# Shaping a minibinder against SSU05_1549

A lone cysteine sits on a β-strand of SSU05_1549, a UPF0298 protein from Streptococcus suis, amid a surface rich in tyrosines. This surface is the target of a helical minibinder of 68 residues.

Target sequence: MFEKKNRTCLTVYLHYNRDARKLSQYGDIVYHSKRLQYVLVYMDQELVKATILKLKKERFVKKVVPSYIKELDQNFVGNLWRDEEPSVVG

Starting binder: GDEERRAIEAAVAGYPDEFLEVFANLRGSFSREELFEIFYTMLQPILGRPVIDRSAARDIFNRLLAQQ

The predicted pose of the binder on its target:
């Protein structure tokens, strides 16, 4: 059975846990860590870059980090980190 | 290497309820590879950095899933 590689997750850190439900408009909420105050949101891979840019402008969002699992092979993380200051790294 | 593997094992041991919650809630709805991506991604907030040893992370993930 062939699995499509069209989806991935983002780690979205929140200032307040109560804002987690605001992320449902961006994808499927698959996990919410109340202890570490982040949400994993699953979405189509094509939407990741645009979604990161949108979430970085939201005041309720503390930080957005992409999944690095595929980018070690596809150079996505390297491009993201090399082109700008690492403000995404806490 | 050994350092990354130990760090991953320590992270899992320090957050056992979180990883068990994810596996219990998602294993029927997500494929094994999707669960691995979620597991891999959950390590980063705990370690404060990306995991670069995918093989070590997969080995530990497989052991945890087999314990279910």
């Amino acid at each position: 059975m062939f699995e499509k590689k069209n989806r991935t997750c983002l780690t979205v850190y929140l200032h307040y846990n109560r804002d987690a439900r605001k992320l449902s408009q961006y994808g499927d909420i698959v996990y919410h860590s109340k202890r570490l105050q982040y949400v994993l949101v699953y979405m189509d891979q094509e939407l990741v870059k645009a979604t990161i840019l949108k979430l970085k402008k939201e005041r309720f969002v503390k930080k957005v980090v992409p999944s690095y699992i595929k980018e070690l092979d596809q150079n996505f993380v390297g491009n993201l980190w090399r082109d700008e200051e690492p403000s995404v790294v806490g | 290497g050994d350092e990354e593997r130990r760090a991953i094992e320590a992270a899992v041991a320090g957050y056992p309820d979180e990883f068990l919650e994810v596996f219990a809630n998602l294993r029927g709805s997500f494929s094994r590879e999707e669960l691995f991506e979620i597991f891999y991604t959950m390590l980063q907030p705990i370690l404060g950095r990306p995991v670069i040893d995918r093989s070590a992370a997969r080995d530990i993930f497989n052991r945890l899933l087999a314990q279910q």

Nothing here is measured; all structures and effects on binding are computed.

Initially, the binder's helix 3 lies across the target's strands, with helix 2, helix 4 and several loops contributing at the sides. Below, residues belong to the binder unless assigned to the target.

## Variant 1: Glu21Met and Met42Phe

Glu21 in helix 2 grazes target Tyr31, and Met42 in helix 3 rests against the same ring. Replacing both probably impairs binding. No reliable bound arrangement emerges, though a rigid phenylalanine may fit poorly where methionine can bend. The starting design is kept.

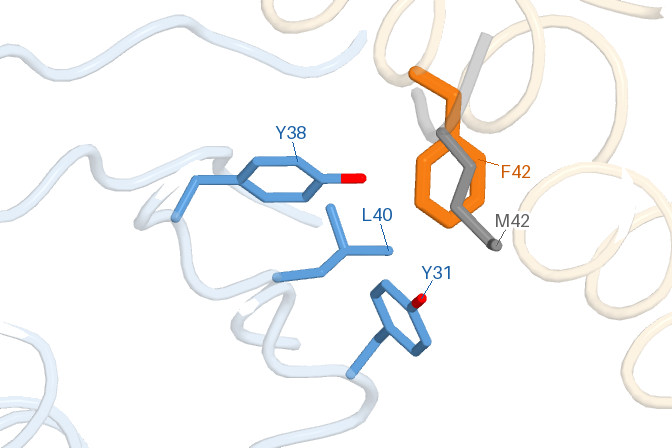
Met42Phe near target Tyr31, Tyr38 and Leu40, with the old side chain gray, the new one orange and target residues blue. Dashes in these pictures mark polar contacts in a single prediction; only those that persist from model to model count as bonds in the text.

## Variant 2: Pro45Ala and Ser55Glu

Pro45 in helix 3 touches target Tyr13 and Tyr38, while Ser55 in helix 4 has no lasting target contact. This binder is predicted to bind more strongly than the starting design.

Ala45 keeps target Tyr38, Glu18 gains a hydrogen bond to target Tyr31, and Ile46 meets target Leu36. Since Glu55 finds no steady partner, the likelier cause is that removing proline lets helix 3 settle better. Both replacements are carried forward.

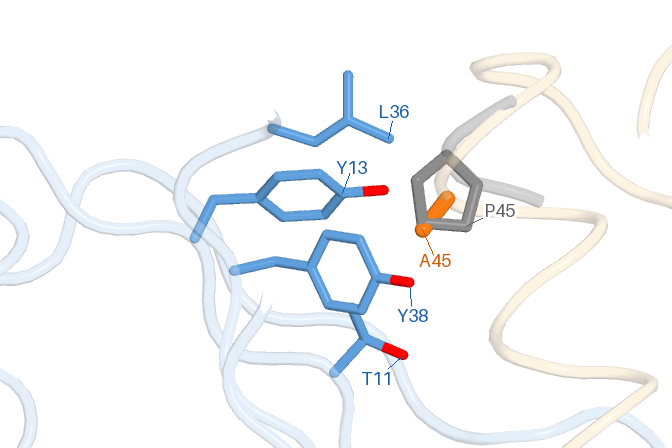
Pro45Ala beside target Tyr13, Leu36 and Tyr38.

## Variant 3: Thr41Ser and Ala45Met

In helix 3, Thr41 brushes target Cys9, Thr11, Leu40 and Ser67, and Ala45 sits against target Tyr38. Predicted engagement of the target wanes sharply, leaving the binder's placement uncertain. Methionine may crowd the strands, or serine may weaken an already light contact. Neither is kept.

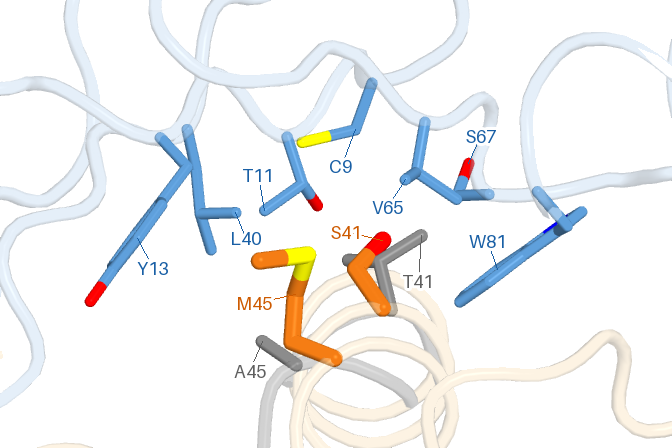
Thr41Ser and Ala45Met near target Cys9, Thr11, Tyr13 and Leu40.

## Variant 4: Glu18Ile, Phe30Met and Glu34Tyr

Glu18 in helix 2 hydrogen-bonds to target Tyr31 and Ser33. Loop residue Phe30 covers target Val30 and shares target Tyr42 with Glu34 of helix 3. After these replacements, the binder is expected to show a large loss in affinity, and it is set aside. No dependable complex is available, but isoleucine cannot make glutamate's hydrogen bonds, which may contribute.

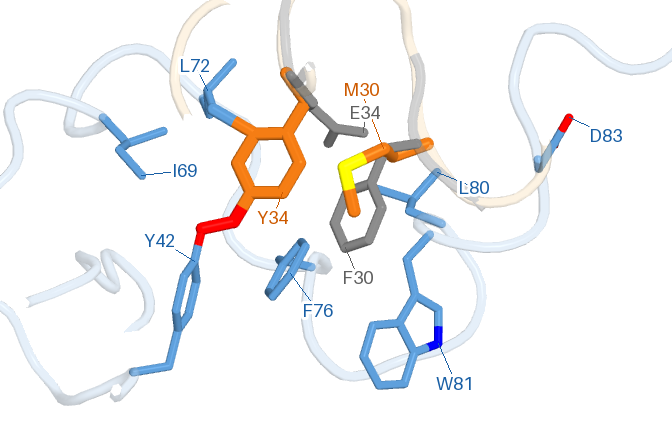
Phe30Met and Glu34Tyr near target Tyr42, Phe76 and Trp81, with the old binder overlaid on the new pose.

## Variant 5: Val22Phe, Phe30Val and Arg49Val

Val22 in helix 2 contacts target Tyr31, Phe30 covers target Val30 and Tyr42, and loop residue Arg49 skims target Trp81. As modeled, the combination appears to impair binding severely and is dropped. Its contacts are unresolved; extra bulk at position 22 and a missing ring at 30 could both spoil the fit.

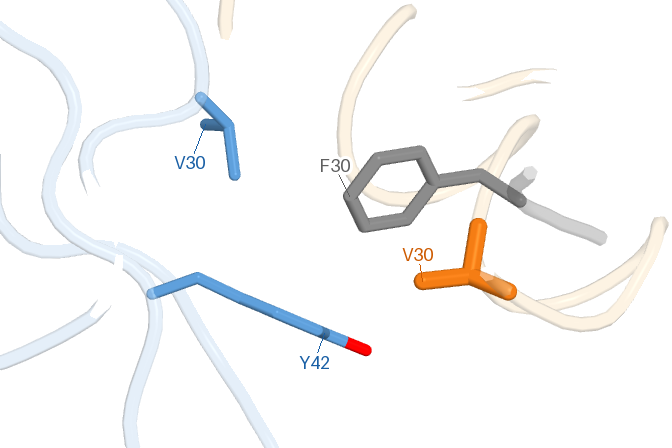
Phe30Val beside target Val30 and Tyr42.

## Variant 6: Gln44Glu and Ala45Asn

These helix 3 neighbors lie against target Tyr68 and Tyr38, respectively. Replacing them probably impairs binding, so both stay as they were. The binder cannot be placed with confidence, but asparagine suits a helix less well than alanine and may disturb this one.

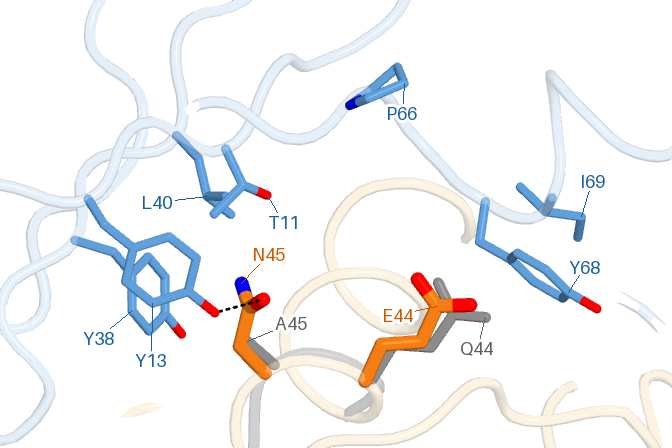
Gln44Glu and Ala45Asn near target Tyr13, Tyr38 and Tyr68.

## Variant 7: Glu21Trp, Glu34Phe and Pro50Glu

Glu21 touches target Tyr31, Glu34 touches target Tyr42, and loop residue Pro50 nestles against target Tyr68 and Trp81. This binder is predicted to bind much more weakly than the best design so far and is discarded. Without a trustworthy structure, crowding by the new rings and loss of proline's packing are only possibilities.

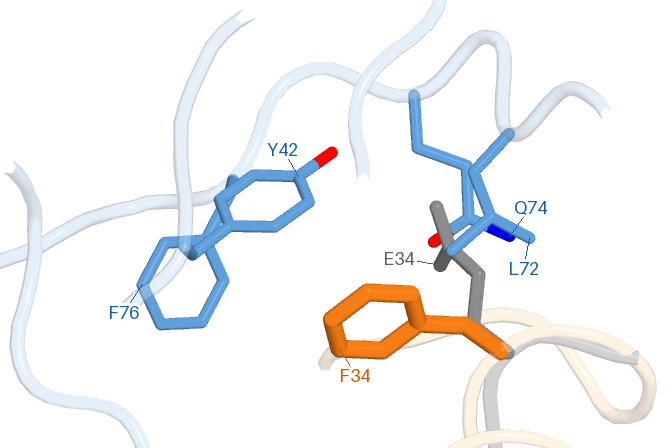
Glu34Phe near target Tyr42, Leu72 and Phe76, with the old binder overlaid on the new pose.

## Variant 8: Ile46Met and Pro50Ile

Ile46 in helix 3 contacts target Leu36, and Pro50 contacts target Tyr68 and Trp81. Predicted engagement wanes, and the pair is not kept. Met46 only grazes target Leu36 and Tyr38. Ile50 retains proline's partners, but Tyr40 and Gln44 lose target Tyr68, suggesting that a stiff loop helps position nearby residues.

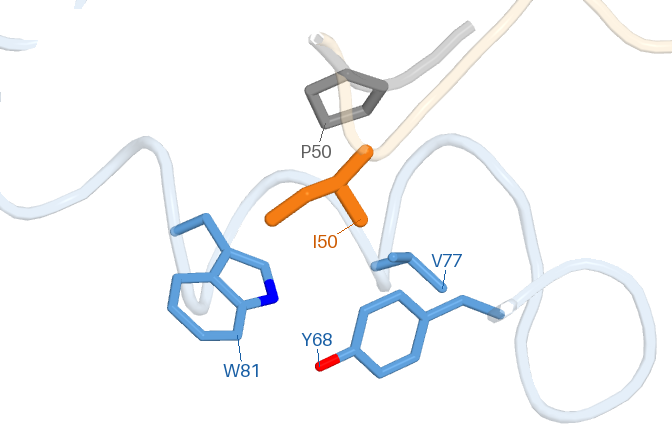
Pro50Ile near target Tyr68 and Trp81, with the old binder overlaid on the new pose.

## Variant 9: Leu26Ile, Gln44Val and Arg54Phe

Leu26 in helix 2 touches target Val30. Gln44 rests on target Tyr68, whose backbone hydrogen-bonds to Arg54 of helix 4. After these replacements, the binder is expected to show rough parity in affinity with the best design so far, which stays.

Phe54 reaches target Leu72, Asn79, Leu80 and Trp81, but Ile26 loosens its contact and Glu18 loses its hydrogen bond to target Tyr31. Gains and losses may cancel.

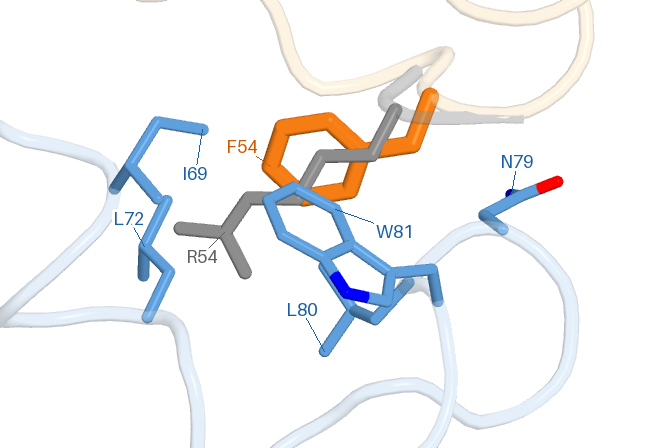
Arg54Phe near target Leu72, Asn79, Leu80 and Trp81, with the old binder overlaid on the new pose.

## Variant 10: Gln44Glu, Arg49Lys and Arg54Glu

Gln44 and Arg54 both contact target Tyr68, while Arg49 lightly touches target Trp81. As modeled, the set appears to impair binding and is dropped. Glu44 lies against target Tyr68 and Trp81, Lys49 changes little, and Glu54 approaches target Asp73. Negative charge beside aromatic rings or another carboxylate may be costly.

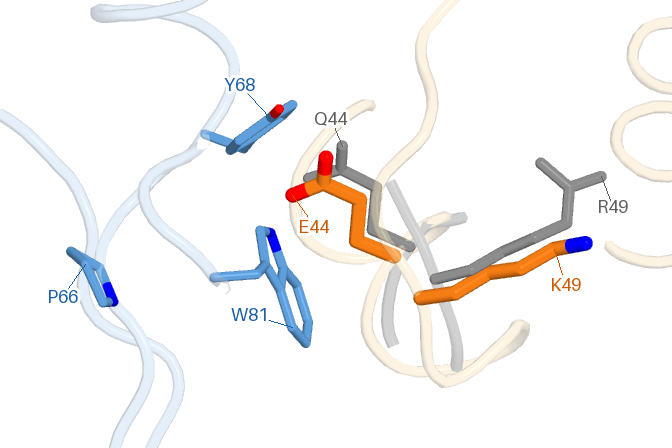
Gln44Glu and Arg49Lys near target Pro66, Tyr68 and Trp81.

## Variant 11: Phe30Tyr, Thr41Asn and Ile46Glu

Phe30 covers target Val30 and Tyr42, Thr41 sits loosely by target Cys9, and Ile46 touches target Leu36. Together, these replacements probably improve binding greatly.

Tyr30 preserves the ring's contacts. Asn41 fits against target Cys9 and Leu40 and hydrogen-bonds to target Ser67, while Glu46 and Glu18 both form salt bridges with target Arg35. Better polar pairing is a plausible cause, although no single replacement can be credited. All three are carried forward.

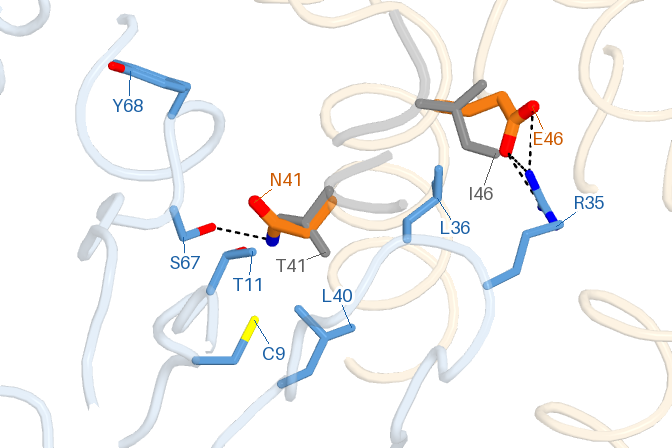
Thr41Asn and Ile46Glu near target Cys9, Arg35, Leu40 and Ser67.

## Variant 12: Tyr15Glu, Glu34Met and Gln44Val

Loop residue Tyr15 lies along target Arg35, Glu34 pairs with target Lys4 and touches target Tyr42, and Gln44 contacts target Tyr68. This binder is predicted to bind far more weakly than the best design so far and is discarded.

Glu15 gains a salt bridge to target Arg35, but Met34 loses the one to target Lys4, and Asn41 and Pro50 shed some packing. Another acid may add little at an arginine that already has partners.

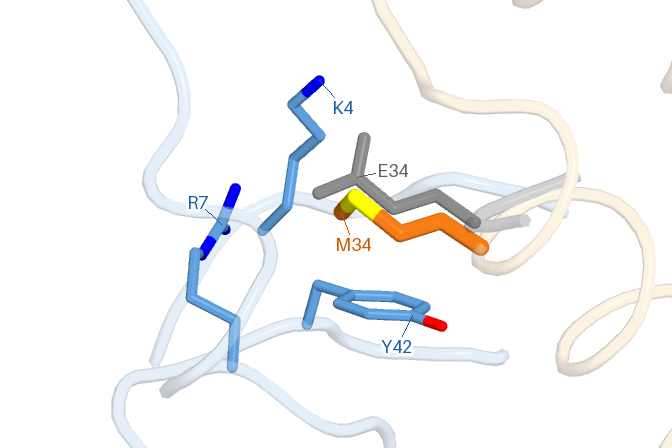
Glu34Met beside target Lys4, Arg7 and Tyr42.

## Variant 13: Gly14Ala, Asn41Thr and Gln44Asn

Gly14 in helix 1 has no steady target partner, Asn41 hydrogen-bonds to target Ser67, and Gln44 touches target Tyr68. Predicted engagement persists essentially unchanged, so nothing is adopted. Thr41 keeps only target Leu40, and Asn44 scarcely reaches target Tyr68. Asn41 thus seems dispensable, unless the helix-favoring Ala14 compensates for its loss.

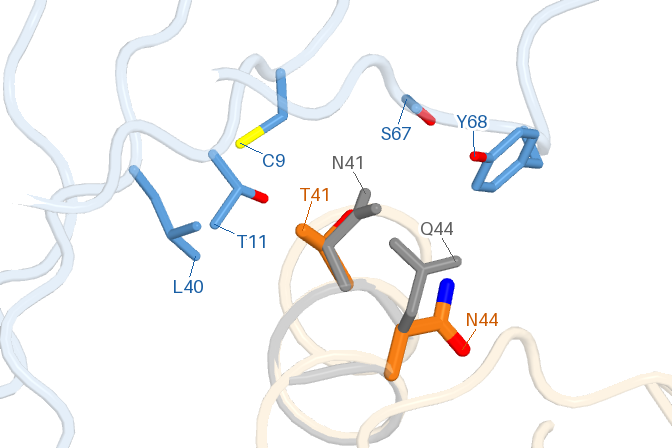
Asn41Thr and Gln44Asn near target Leu40, Ser67 and Tyr68, with the old binder overlaid on the new pose.

## Variant 14: Tyr15Lys, Glu37Gln and Arg54Glu

Tyr15 touches target Arg35, and Arg54 now pairs with target Asp73. Glu37 in helix 3 hydrogen-bonds to target Thr8, Tyr42 and Ser67 and pairs with target Lys70. After these replacements, a loss in affinity is expected, and none is kept.

Gln37 retains the hydrogen bonds but not the salt bridge. Lys15 faces target Arg35 and Glu54 faces target Asp73, so poorer charge matching is a likely cause.

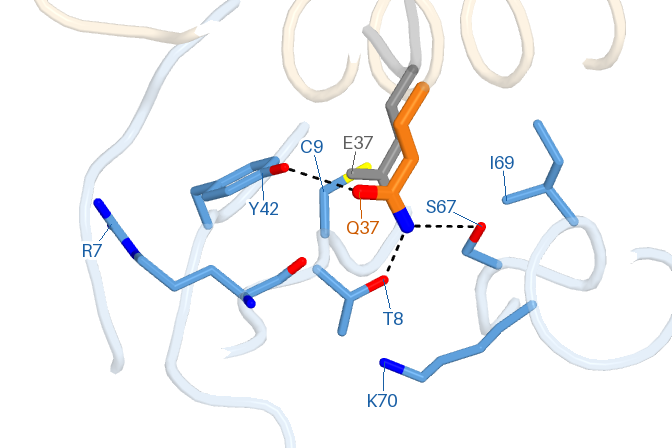
Glu37Gln among target Thr8, Tyr42, Ser67 and Lys70.

## Variant 15: Asn41His, Gln44Asn and Arg54Glu

Asn41 contacts target Cys9, Leu40 and Ser67, Gln44 touches target Tyr68, and Arg54 pairs with target Asp73. As modeled, this set appears to leave binding about the same and is not adopted.

His41 hydrogen-bonds to target Thr11 and the backbone of target Cys9, showing room for a larger polar group. Glu54 rests on target Gln74, perhaps escaping the repulsion seen earlier.

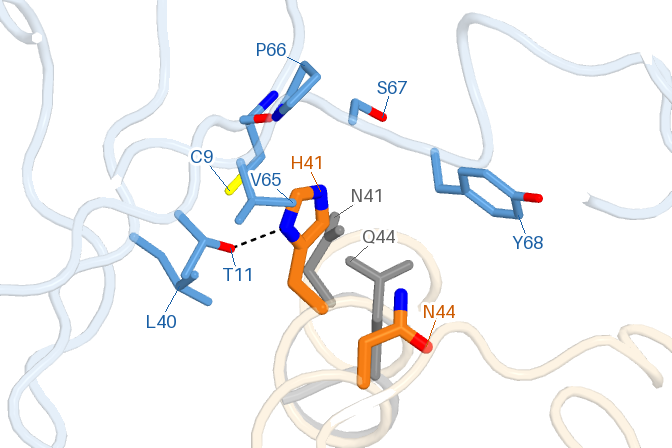
Asn41His and Gln44Asn near target Cys9, Thr11, Ser67 and Tyr68.

## Variant 16: Tyr30Phe, Asn41Thr and Arg54Lys

Tyr30 covers target Val30 and Tyr42, Asn41 bonds to target Ser67, and Arg54 pairs with target Asp73. These replacements probably impair binding and are dropped.

All those interactions survive, but Ile38 loses target Val30 and Tyr42, and Glu37 loses its bond to target Ser67. Because variant 13 tolerates Thr41, the other replacements are likelier causes.

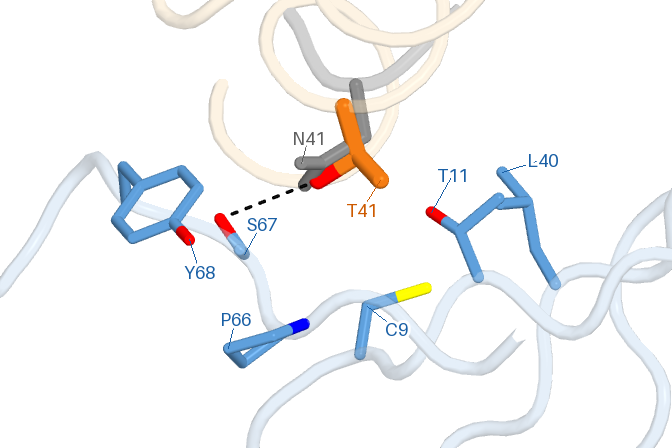
Asn41Thr near target Cys9, Leu40 and Ser67.

## Variant 17: Glu34Arg, Pro50Gln and Arg54Tyr

Glu34 and Arg54 form salt bridges with target Lys4 and Asp73, respectively, and Pro50 touches target Tyr68 and Trp81. Predicted engagement wanes, so the set is discarded. Gln50 and Tyr54 both hydrogen-bond to target Tyr68, but the lost salt bridges and Arg34's approach to target Arg7 may outweigh that gain.

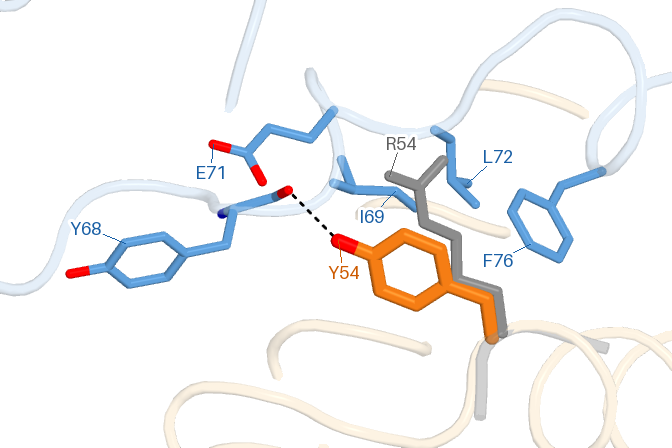
Arg54Tyr near target Tyr68, Leu72 and Phe76, with the old binder overlaid on the new pose.

## Variant 18: Gly14Ala, Glu33Ser and Arg54Val

Gly14 in helix 1 and Glu33 in helix 3 make no lasting target contact, while Arg54 pairs with target Asp73. After these replacements, the binder is expected to show a slight gain in affinity. Val54 trades the salt bridge for nonpolar contact with target Ile69, and Ala14 may steady its helix, though the contacts do not settle the cause. All three are kept.

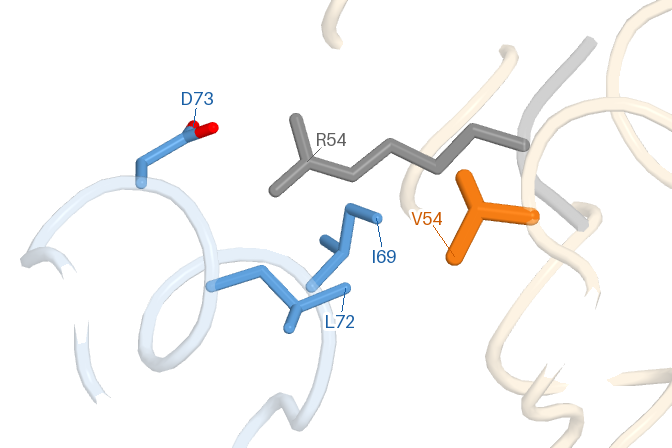
Arg54Val beside target Ile69, Leu72 and Asp73.

## The resulting design

Variant 18 is the best overall and is predicted to bind far better than the start. It carries Gly14Ala, Phe30Tyr, Glu33Ser, Thr41Asn, Pro45Ala, Ile46Glu, Arg54Val and Ser55Glu, and its interface is modeled with confidence.

Final binder: GDEERRAIEAAVAAYPDEFLEVFANLRGSYSRSELFEIFYNMLQAELGRPVIDVEAARDIFNRLLAQQ

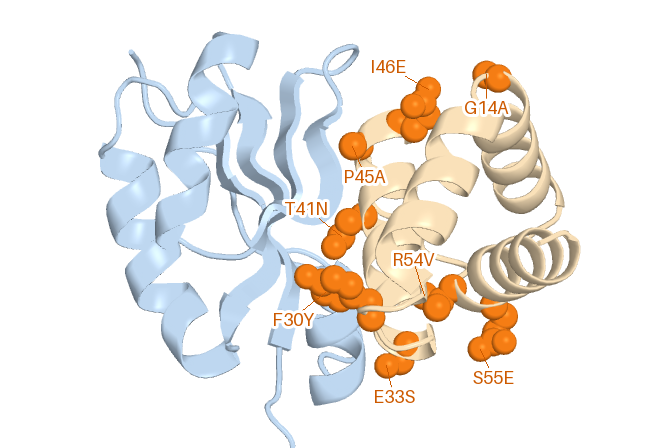
The final complex, with the target pale blue, the binder pale orange and side chains that differ from the start as orange spheres.

## What this target wants from a binder

The predictions favor an interface built on helix 3, where Glu37 hydrogen-bonds to target Thr8, Tyr42, Ser67 and the backbone of target Cys9. Largely nonpolar side chains surround it: Val22 and Met42 on target Tyr31; Leu26, Tyr30 and Ile38 on target Val30; and Phe36, Tyr40 and Val54 on target Ile69.

They also favor glutamates at 18 and 46 and tyrosine at 15 around target Arg35, an aromatic ring at 30, glutamate at 34, a small alanine at 45 and proline at 50. Position 41 accepts asparagine, threonine or histidine, and position 54 does not require a salt bridge.

The predictions disfavor enlarging positions 22, 42 or 45, placing an acid at 44, and bringing positive charge near target Arg7 or Arg35. Because every variant combines replacements, these preferences for individual positions remain inferences.